The target is a DUF2154 domain-containing protein from a Saprospiraceae bacterium, or possibly one domain of it: MVGNFEIEARHANISLHDIVGNYTVNANYGTVNLWAGKGLIDLNITANKADVNLFNIDPNTHQQQLYVKYGKLSIPNGWQFKFVENTSTLKHVTFKPNQEYFANITINVAFGDLAISGKK

The starting binder is a nanobody (VHH) of 116 residues: QVQLVESGGGLVQPRGSLRLSCAASGFISSFLFVSWYRQAPGKEREMVSTIIINNDRTNYSDSVKGRFTISRDNAKNTVYLHMNSLKPEDTAVYYCNAFNPDEDPWGQGTQVTVSS

Computed backbone of the complex, before any changes:
Amino acid sequence: MVGNFEIEARHANISLHDIVGNYTVNANYGTVNLWAGKGLIDLNITANKADVNLFNIDPNTHQQQLYVKYGKLSIPNGWQFKFVENTSTLKHVTFKPNQEYFANITINVAFGDLAISGKK
Amino acid sequence: QVQLVESGGGLVQPRGSLRLSCAASGFISSFLFVSWYRQAPGKEREMVSTIIINNDRTNYSDSVKGRFTISRDNAKNTVYLHMNSLKPEDTAVYYCNAFNPDEDPWGQGTQVTVSS
Repeated sequence: MVGNFEIEARHANISLHDIVGNYTVNANYGTVNLWAGKGLIDLNITANKADVNLFNIDPNTHQQQLYVKYGKLSIPNGWQFKFVENTSTLKHVTFKPNQEYFANITINVAFGDLAISGKK
Repeated sequence: QVQLVESGGGLVQPRGSLRLSCAASGFISSFLFVSWYRQAPGKEREMVSTIIINNDRTNYSDSVKGRFTISRDNAKNTVYLHMNSLKPEDTAVYYCNAFNPDEDPWGQGTQVTVSS
């Protein structure tokens, strides 16, 4: 059975390890730290005035749509990602694995930083 | 590329303590995260603890929470893992890893053995 999880956080520091299934996270003020498990499917994060750190993300299994407004975007430079927008205030980055089926990561951060590190 | 060197491993009795050090050849402040990972024989490498450099927030796996503490000394370019209440299940090679967009170096590892 695939779990579907919705998390609403305000003024909180959230840390979740080995996340599996589908996640929708809405965060305001604070931090979100998520470690991907092997069974992670879709991940949708909207954060305002909150930092988001994702760990153990596999670029071969997940398409990524990353938006950061008024904040810093930090992802491995060795990933073959494409900047759709890269101005002083807006970063919009996409990455698509080279395969027919993949899961989706969609992240929107405003007034906060987004960092993603790869599979370890 | 920054080099990481772990030290402080060894043989310890159950419920004992050890402090691991991860010394960097460059500035720790150039990284976003520094983490300790461990790998026991026949098992996959797993995250133990992570420190987020810009704000010193710490994260721990459930298996070590409350027993291990990660810290850093920016002036010494060193990250520590203080391990208390050690169990035989903590026996592993412990690796230091750091991340920024340009590099994610690993140390060589240091063996921790907790007698059963």

Residues are numbered sequentially along each chain, not by an antibody scheme. All structures and binding changes here are computed, and none is measured.

The site lies mostly on the target's strands, where the aromatic W35 and F55 sit among small polar residues such as N13, S15 and N53. The nanobody covers this surface with F33 from CDR1, M47 from the framework, and T50, R57 and N59 from CDR2. Its CDR3 lies along the target's S74 to N77 and reaches I116 and S117. Lysines on the target's loops also take part: K38 forms a salt bridge with the binder's E44, while K120 is surrounded by the binder's Y37, N97, D104 and W106.

Each round makes one substitution in the reference, meaning the best design so far, which at first is the starting nanobody.

Compared with the reference, does the D102T version have improved binding? No, predicted binding declines sharply. The binder's D102, in CDR3, hydrogen-bonds to N77 on a target loop, and with threonine there the nanobody cannot be placed reliably on the target. Threonine can form hydrogen bonds too, but it is uncharged and branches close to the backbone, so it may be unable to meet the asparagine as aspartate does.

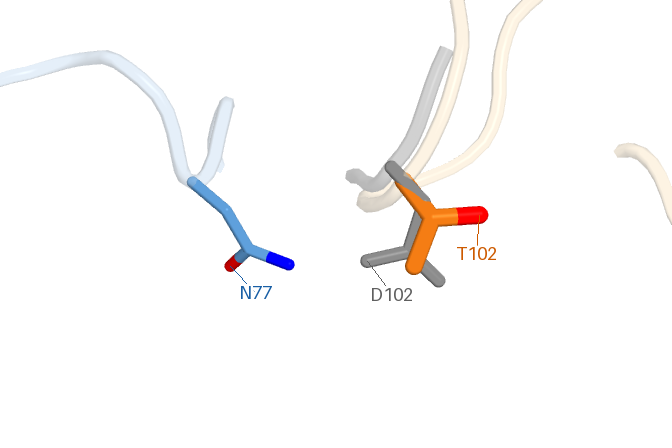
D102T is laid onto the earlier design's pose, with the old side chain in gray, the new one in orange and the target's N77 in blue. Dashes in these pictures mark polar contacts in a single prediction; a bond that most other predictions lack is treated as absent in the text.

Does the F33M variant represent an improvement? No, it is a large predicted regression. In CDR1, the ring of F33 rests against the target's N53, F55 and A115, while the methionine variant yields no trustworthy complex. Both side chains are hydrophobic, which suggests that this patch needs the flat, rigid shape of a ring as well as a greasy surface.

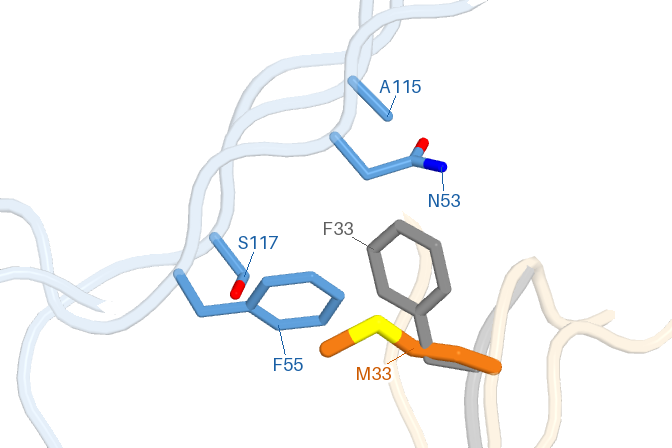
F33M is laid onto the earlier design's pose beside the target's N53, F55, A115 and S117.

Should P101S be avoided? Yes, modelled binding drops steeply. P101 in CDR3 sits against the target's S74 and I75, and its backbone hydrogen-bonds to the backbone of the target's N77. With serine, the binding arrangement becomes uncertain. Proline restricts the chain's motion, so it may hold the loop in the shape that this backbone pairing requires.

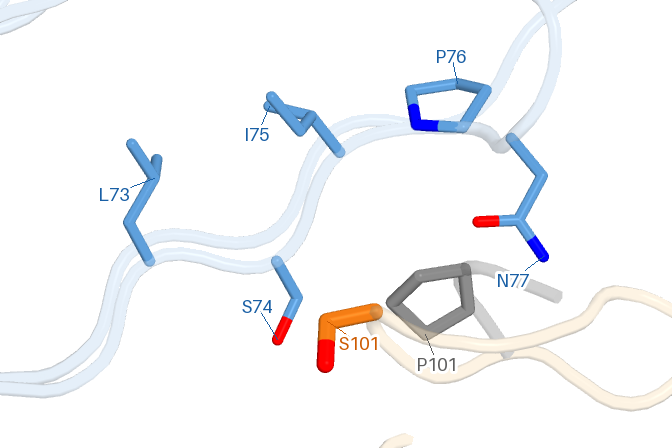
P101S is shown with the target's L73, S74, I75, P76 and N77.

True or false: P101L strengthens binding to the target. False; binding is predicted to get much weaker. Leucine offers nonpolar surface that could in principle replace proline's contact with the target's S74 and I75, yet no dependable pose emerges. Hydrophobicity alone does not seem to stand in for proline's compact ring.

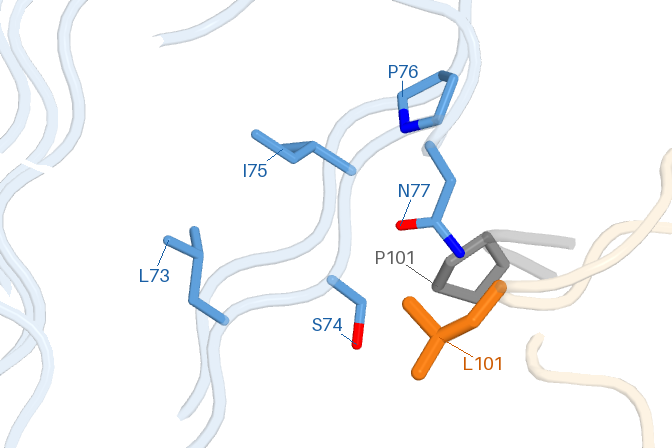
P101L is laid onto the earlier design's pose beside the target's L73 through N77.

Set against the reference, does the D56N version bind better? Yes, computed binding improves, and D56N is carried forward. Neither the aspartate nor the asparagine at this CDR2 position keeps a lasting contact with the target, so the contacts do not explain the gain. Removing a negative charge at nearly constant size might affect the loop's shape or its longer-range electrostatics.

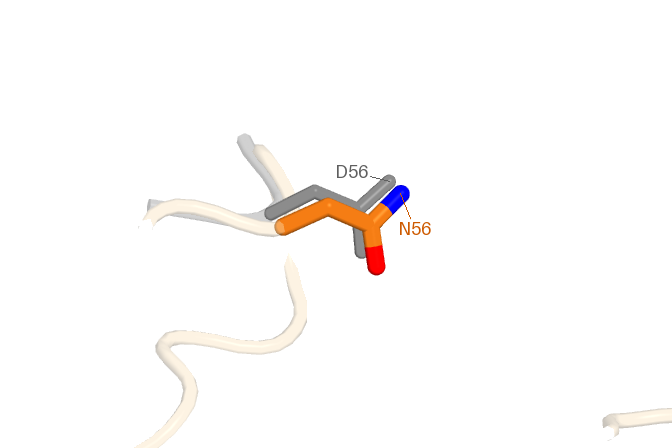
D56N is shown in close-up, with no target residue near enough to be drawn.

Is the R57Q variant an improvement? Yes, it is a predicted improvement, and it becomes the reference. R57 in CDR2 hydrogen-bonds to the target's N13 in the starting design, but only grazes it once D56N is present. Glutamine lightly brushes the target's N13, S15, T31 and N33, and elsewhere the binder's F33 gains contact with the target's S117. A shorter, neutral amide plausibly suits this patch of uncharged polar residues better than a long, charged arginine.

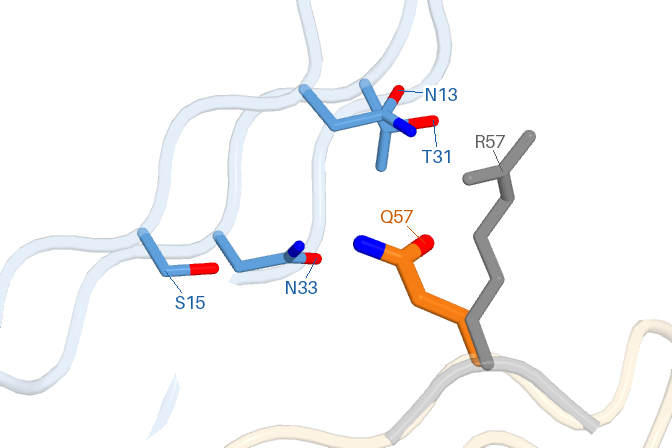
R57Q is shown with the target's N13, S15, T31 and N33.

Is F99H a substitution to avoid? Yes, predicted binding falls a long way. F99 in CDR3 lies against the target's P76, I116 and S117, and histidine keeps only the serine contact. The binder's F33 also loses its hold on that serine. The binder's Q57 gains hydrogen bonds to the target's N13 and T31, but these apparently cannot make up for a smaller, more polar ring leaving the nonpolar proline and isoleucine.

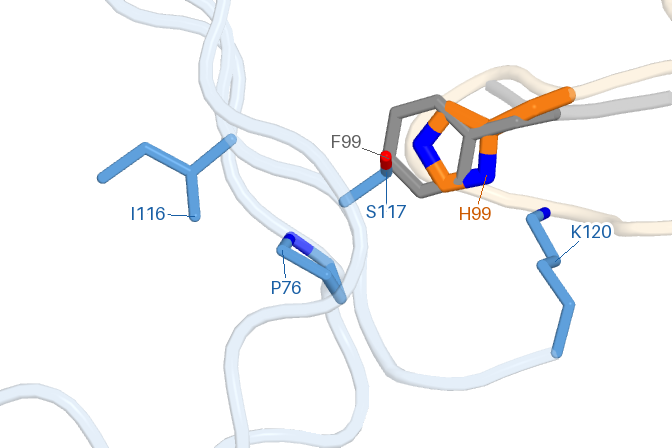
F99H is shown with the target's P76, I116, S117 and K120.

True or false: I52Q makes binding stronger. False; modelled binding gets weaker. I52 in CDR2 makes only glancing contact with the target's N33 and N53. Glutamine skims just the latter, and the binder's F33 slips off the target's S117. An amide might seem a natural partner for asparagines, but no hydrogen bond appears, and isoleucine may matter more as a support for neighbouring binder side chains.

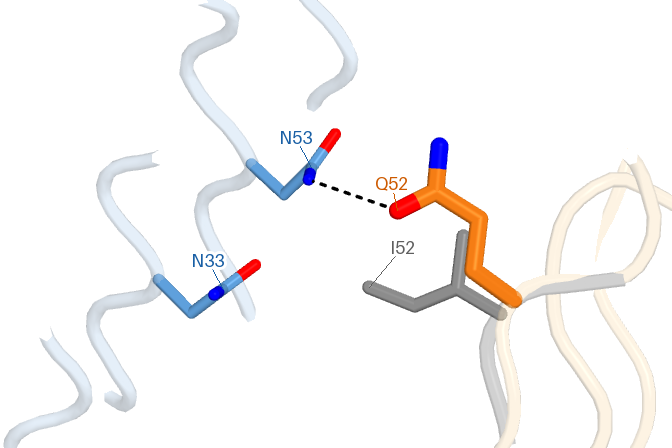
I52Q is shown with the target's N33 and N53.

Does the P101Y version bind better than the reference? No, computed binding declines severely. Where proline fits against the target's S74 and I75 and pairs with the backbone of N77, tyrosine leaves the complex without a reliable structure. A small polar residue, an aliphatic one and an aromatic one have now all fared badly here, which points to proline's backbone constraint as the likely missing feature.

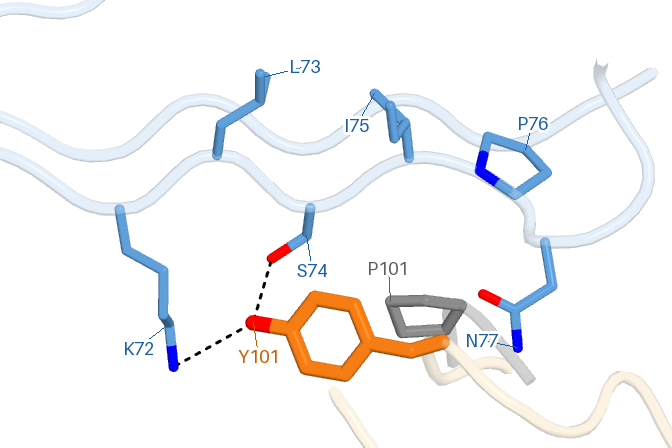
P101Y is shown with the target's K72 through N77.

Does the L32N variant improve on the reference? Yes, predicted binding is better, and L32N joins D56N and R57Q. L32 in CDR1 hardly reaches the target's S74 and A115, whereas asparagine forms a hydrogen bond to that serine. Trading a loose hydrophobic contact for a defined polar one probably accounts for the gain, even though the binder's F33 gives up its packing against the target's N53 and A115.

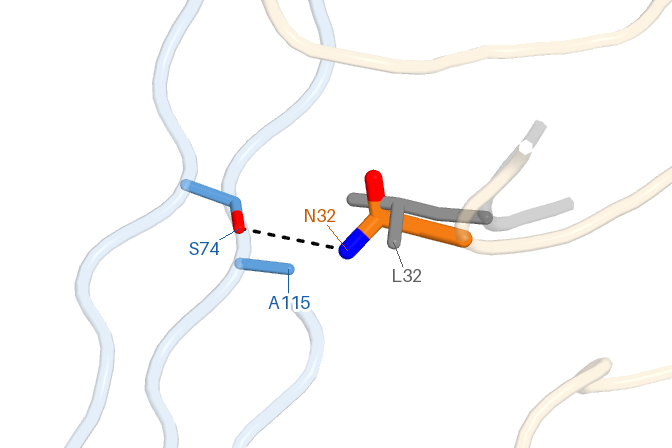
L32N is shown with the target's S74 and A115.

Should F33L be avoided? Yes, binding is expected to drop heavily. In the current reference, the binder's F33 rests on the target's F55 and S117, and with leucine no convincing placement is found. Like methionine, leucine keeps the position hydrophobic but removes the ring, strengthening the case that aromatic packing against the target's F55 matters.

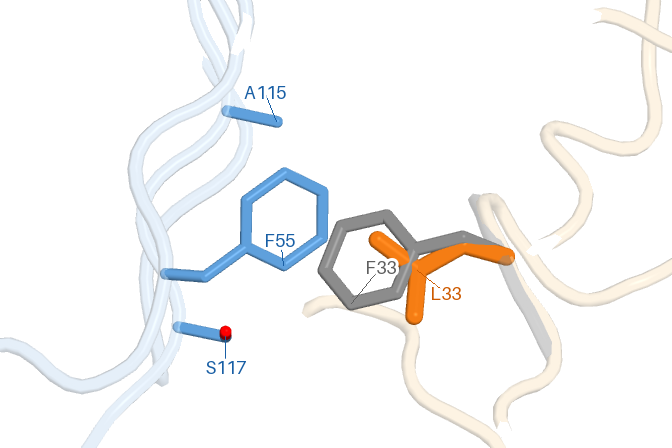
F33L is laid onto the earlier design's pose beside the target's F55, A115 and S117.

True or false: Q57Y strengthens binding. False; predicted binding weakens. By now the binder's Q57 has settled against the target's N13 and hydrogen-bonds to the target's N33. Tyrosine keeps the packing but loses the hydrogen bond, perhaps because its hydroxyl, fixed at the end of a rigid ring, cannot go where the flexible amide goes.

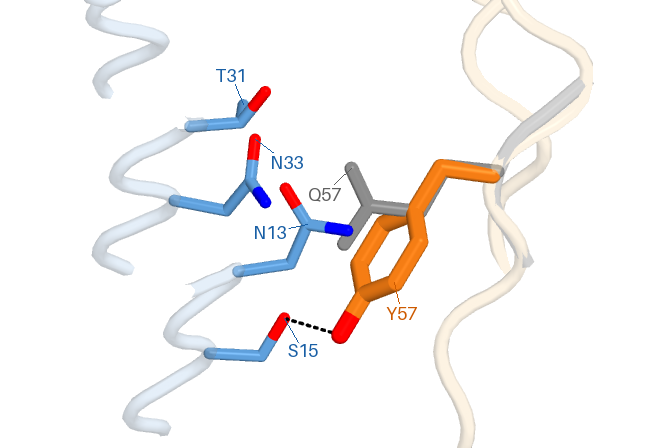
Q57Y is shown with the target's N13, S15, T31 and N33.

Next to the reference, does the N97Y version show improved binding? No, modelled binding declines. N97 in CDR3 both touches the target's K120 and hydrogen-bonds to it, while tyrosine only leans against it. The binder's Y37 and W106 already give this lysine aromatic surfaces, so another ring is probably worth less than a well-placed acceptor for its charged tip.

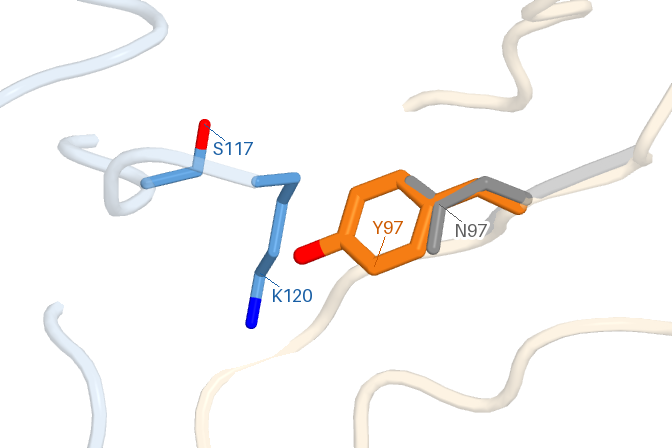
N97Y is shown with the target's S117 and K120.

Does the D104W variant represent an improvement? No, the prediction is a major regression. D104 in CDR3 forms a salt bridge with the target's K120, and the tryptophan variant has no clear binding mode. The substitution removes the lysine's counter-charge and adds a great deal of bulk, and either change could be responsible.

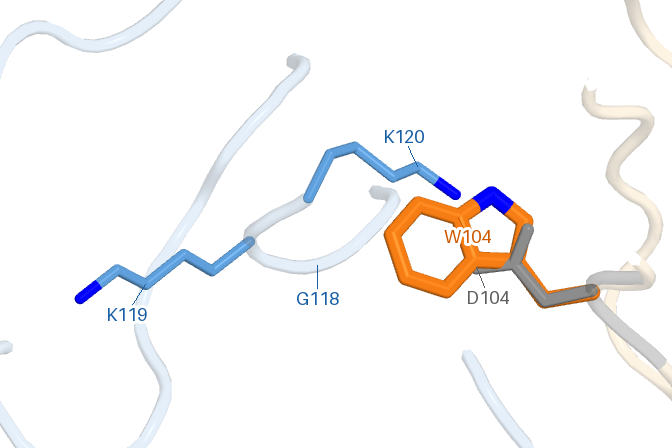
D104W is laid onto the earlier design's pose beside the target's G118, K119 and K120.

Is N97Q best avoided? Yes, computed binding drops. Glutamine carries the same amide as the binder's N97 on a chain one carbon longer. It stays in contact with the target's K120 but, like tyrosine, loses the hydrogen bond. Having a suitable chemical group seems to help only when the side chain puts it at a suitable distance.

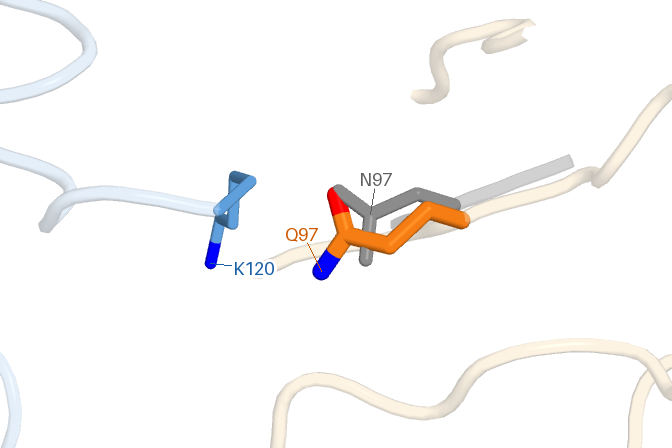
N97Q is shown with the target's K120.

True or false: F99L tightens binding to the target. False; binding is predicted to be weaker. Leucine leaves phenylalanine's place on the target's P76, I116 and S117 and lies against S74 and I75 instead. The wider interface shifts too: the binder's N32 and F33 pick up the target's A115, and the binder's Y37 hydrogen-bonds to the target's backbone at G118.

In exchange, the binder's Q57 comes off the target's N13, and the binder's N59 and N97 lose their hydrogen bonds to the target's S15 and K120, respectively. Such scattered changes suggest that phenylalanine helps seat the whole nanobody.

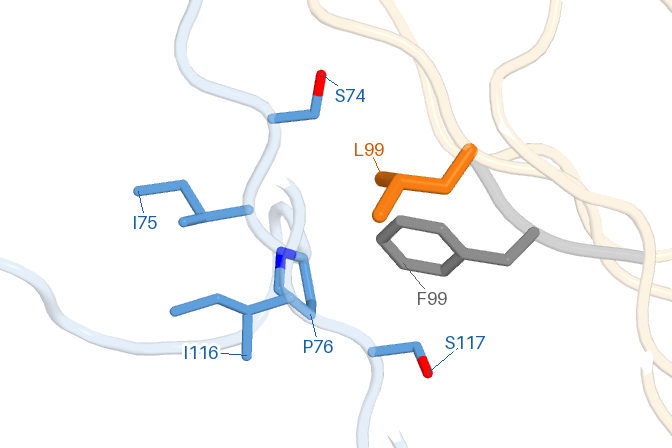
F99L is shown with the target's S74, I75, P76, I116 and S117.

Now that the reference carries L32N, does the F99H version have improved binding? No, predicted binding again declines sharply. The binder's F99 still covers the target's P76, I116 and S117 in the reference, and this time the histidine variant cannot be positioned with confidence. Leucine costs less than histidine in the same background, hinting that nonpolar character matters more here than simply having a ring.

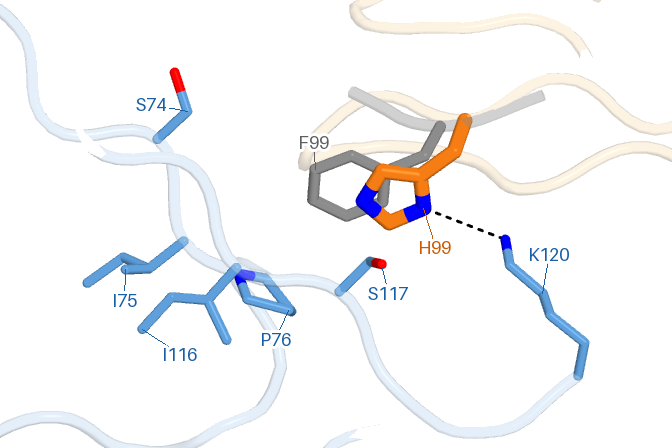
F99H is shown with the target's S74, I75, P76, I116, S117 and K120.

The best design overall carries L32N, D56N and R57Q. It has a confidently modelled interface and is predicted to bind far better than the starting nanobody.

Its sequence is: QVQLVESGGGLVQPRGSLRLSCAASGFISSFNFVSWYRQAPGKEREMVSTIIINNNQTNYSDSVKGRFTISRDNAKNTVYLHMNSLKPEDTAVYYCNAFNPDEDPWGQGTQVTVSS

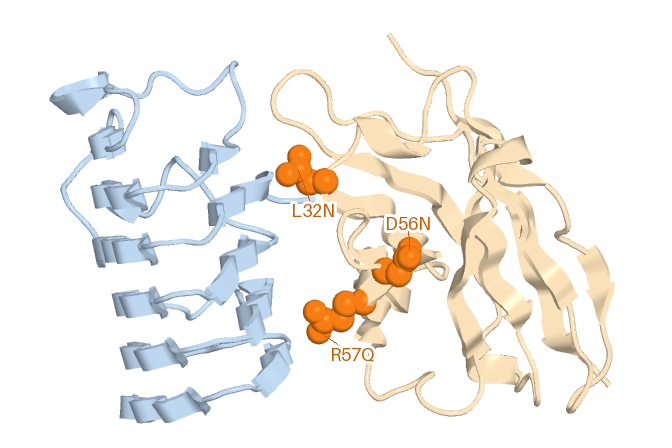
The whole final complex is shown with the target in pale blue, the binder in pale orange and the side chains of L32N, D56N and R57Q as orange spheres.

For this target, the predictions favor a binder that keeps phenylalanine at position 33, against the target's F55 and S117, and at position 99, against its P76, I116 and S117. They favor proline at 101 and aspartate at 102 to engage the target's loop at N77. Around the target's K120, they prefer a short amide at binder position 97 and an acidic side chain at 104, alongside the rings of Y37 and W106. Those rings persist in the final interface, as do the binder's M47, T50 and N59 on the target's W35 and the binder's E44 on the target's K38, though no round tests them.

The predicted gains all come from neutral amides in the binder: asparagine at 32 to hydrogen-bond with the target's S74, glutamine at 57 for the polar patch around the target's N13 and N33, and asparagine at 56, which has no steady partner. Amides do not help everywhere, since isoleucine is preferred to glutamine at 52. The predictions argue against exchanging either phenylalanine for a smaller or more flexible side chain, replacing the proline, giving up the aspartates at 102 and 104, lengthening residue 97 or putting tyrosine at 57.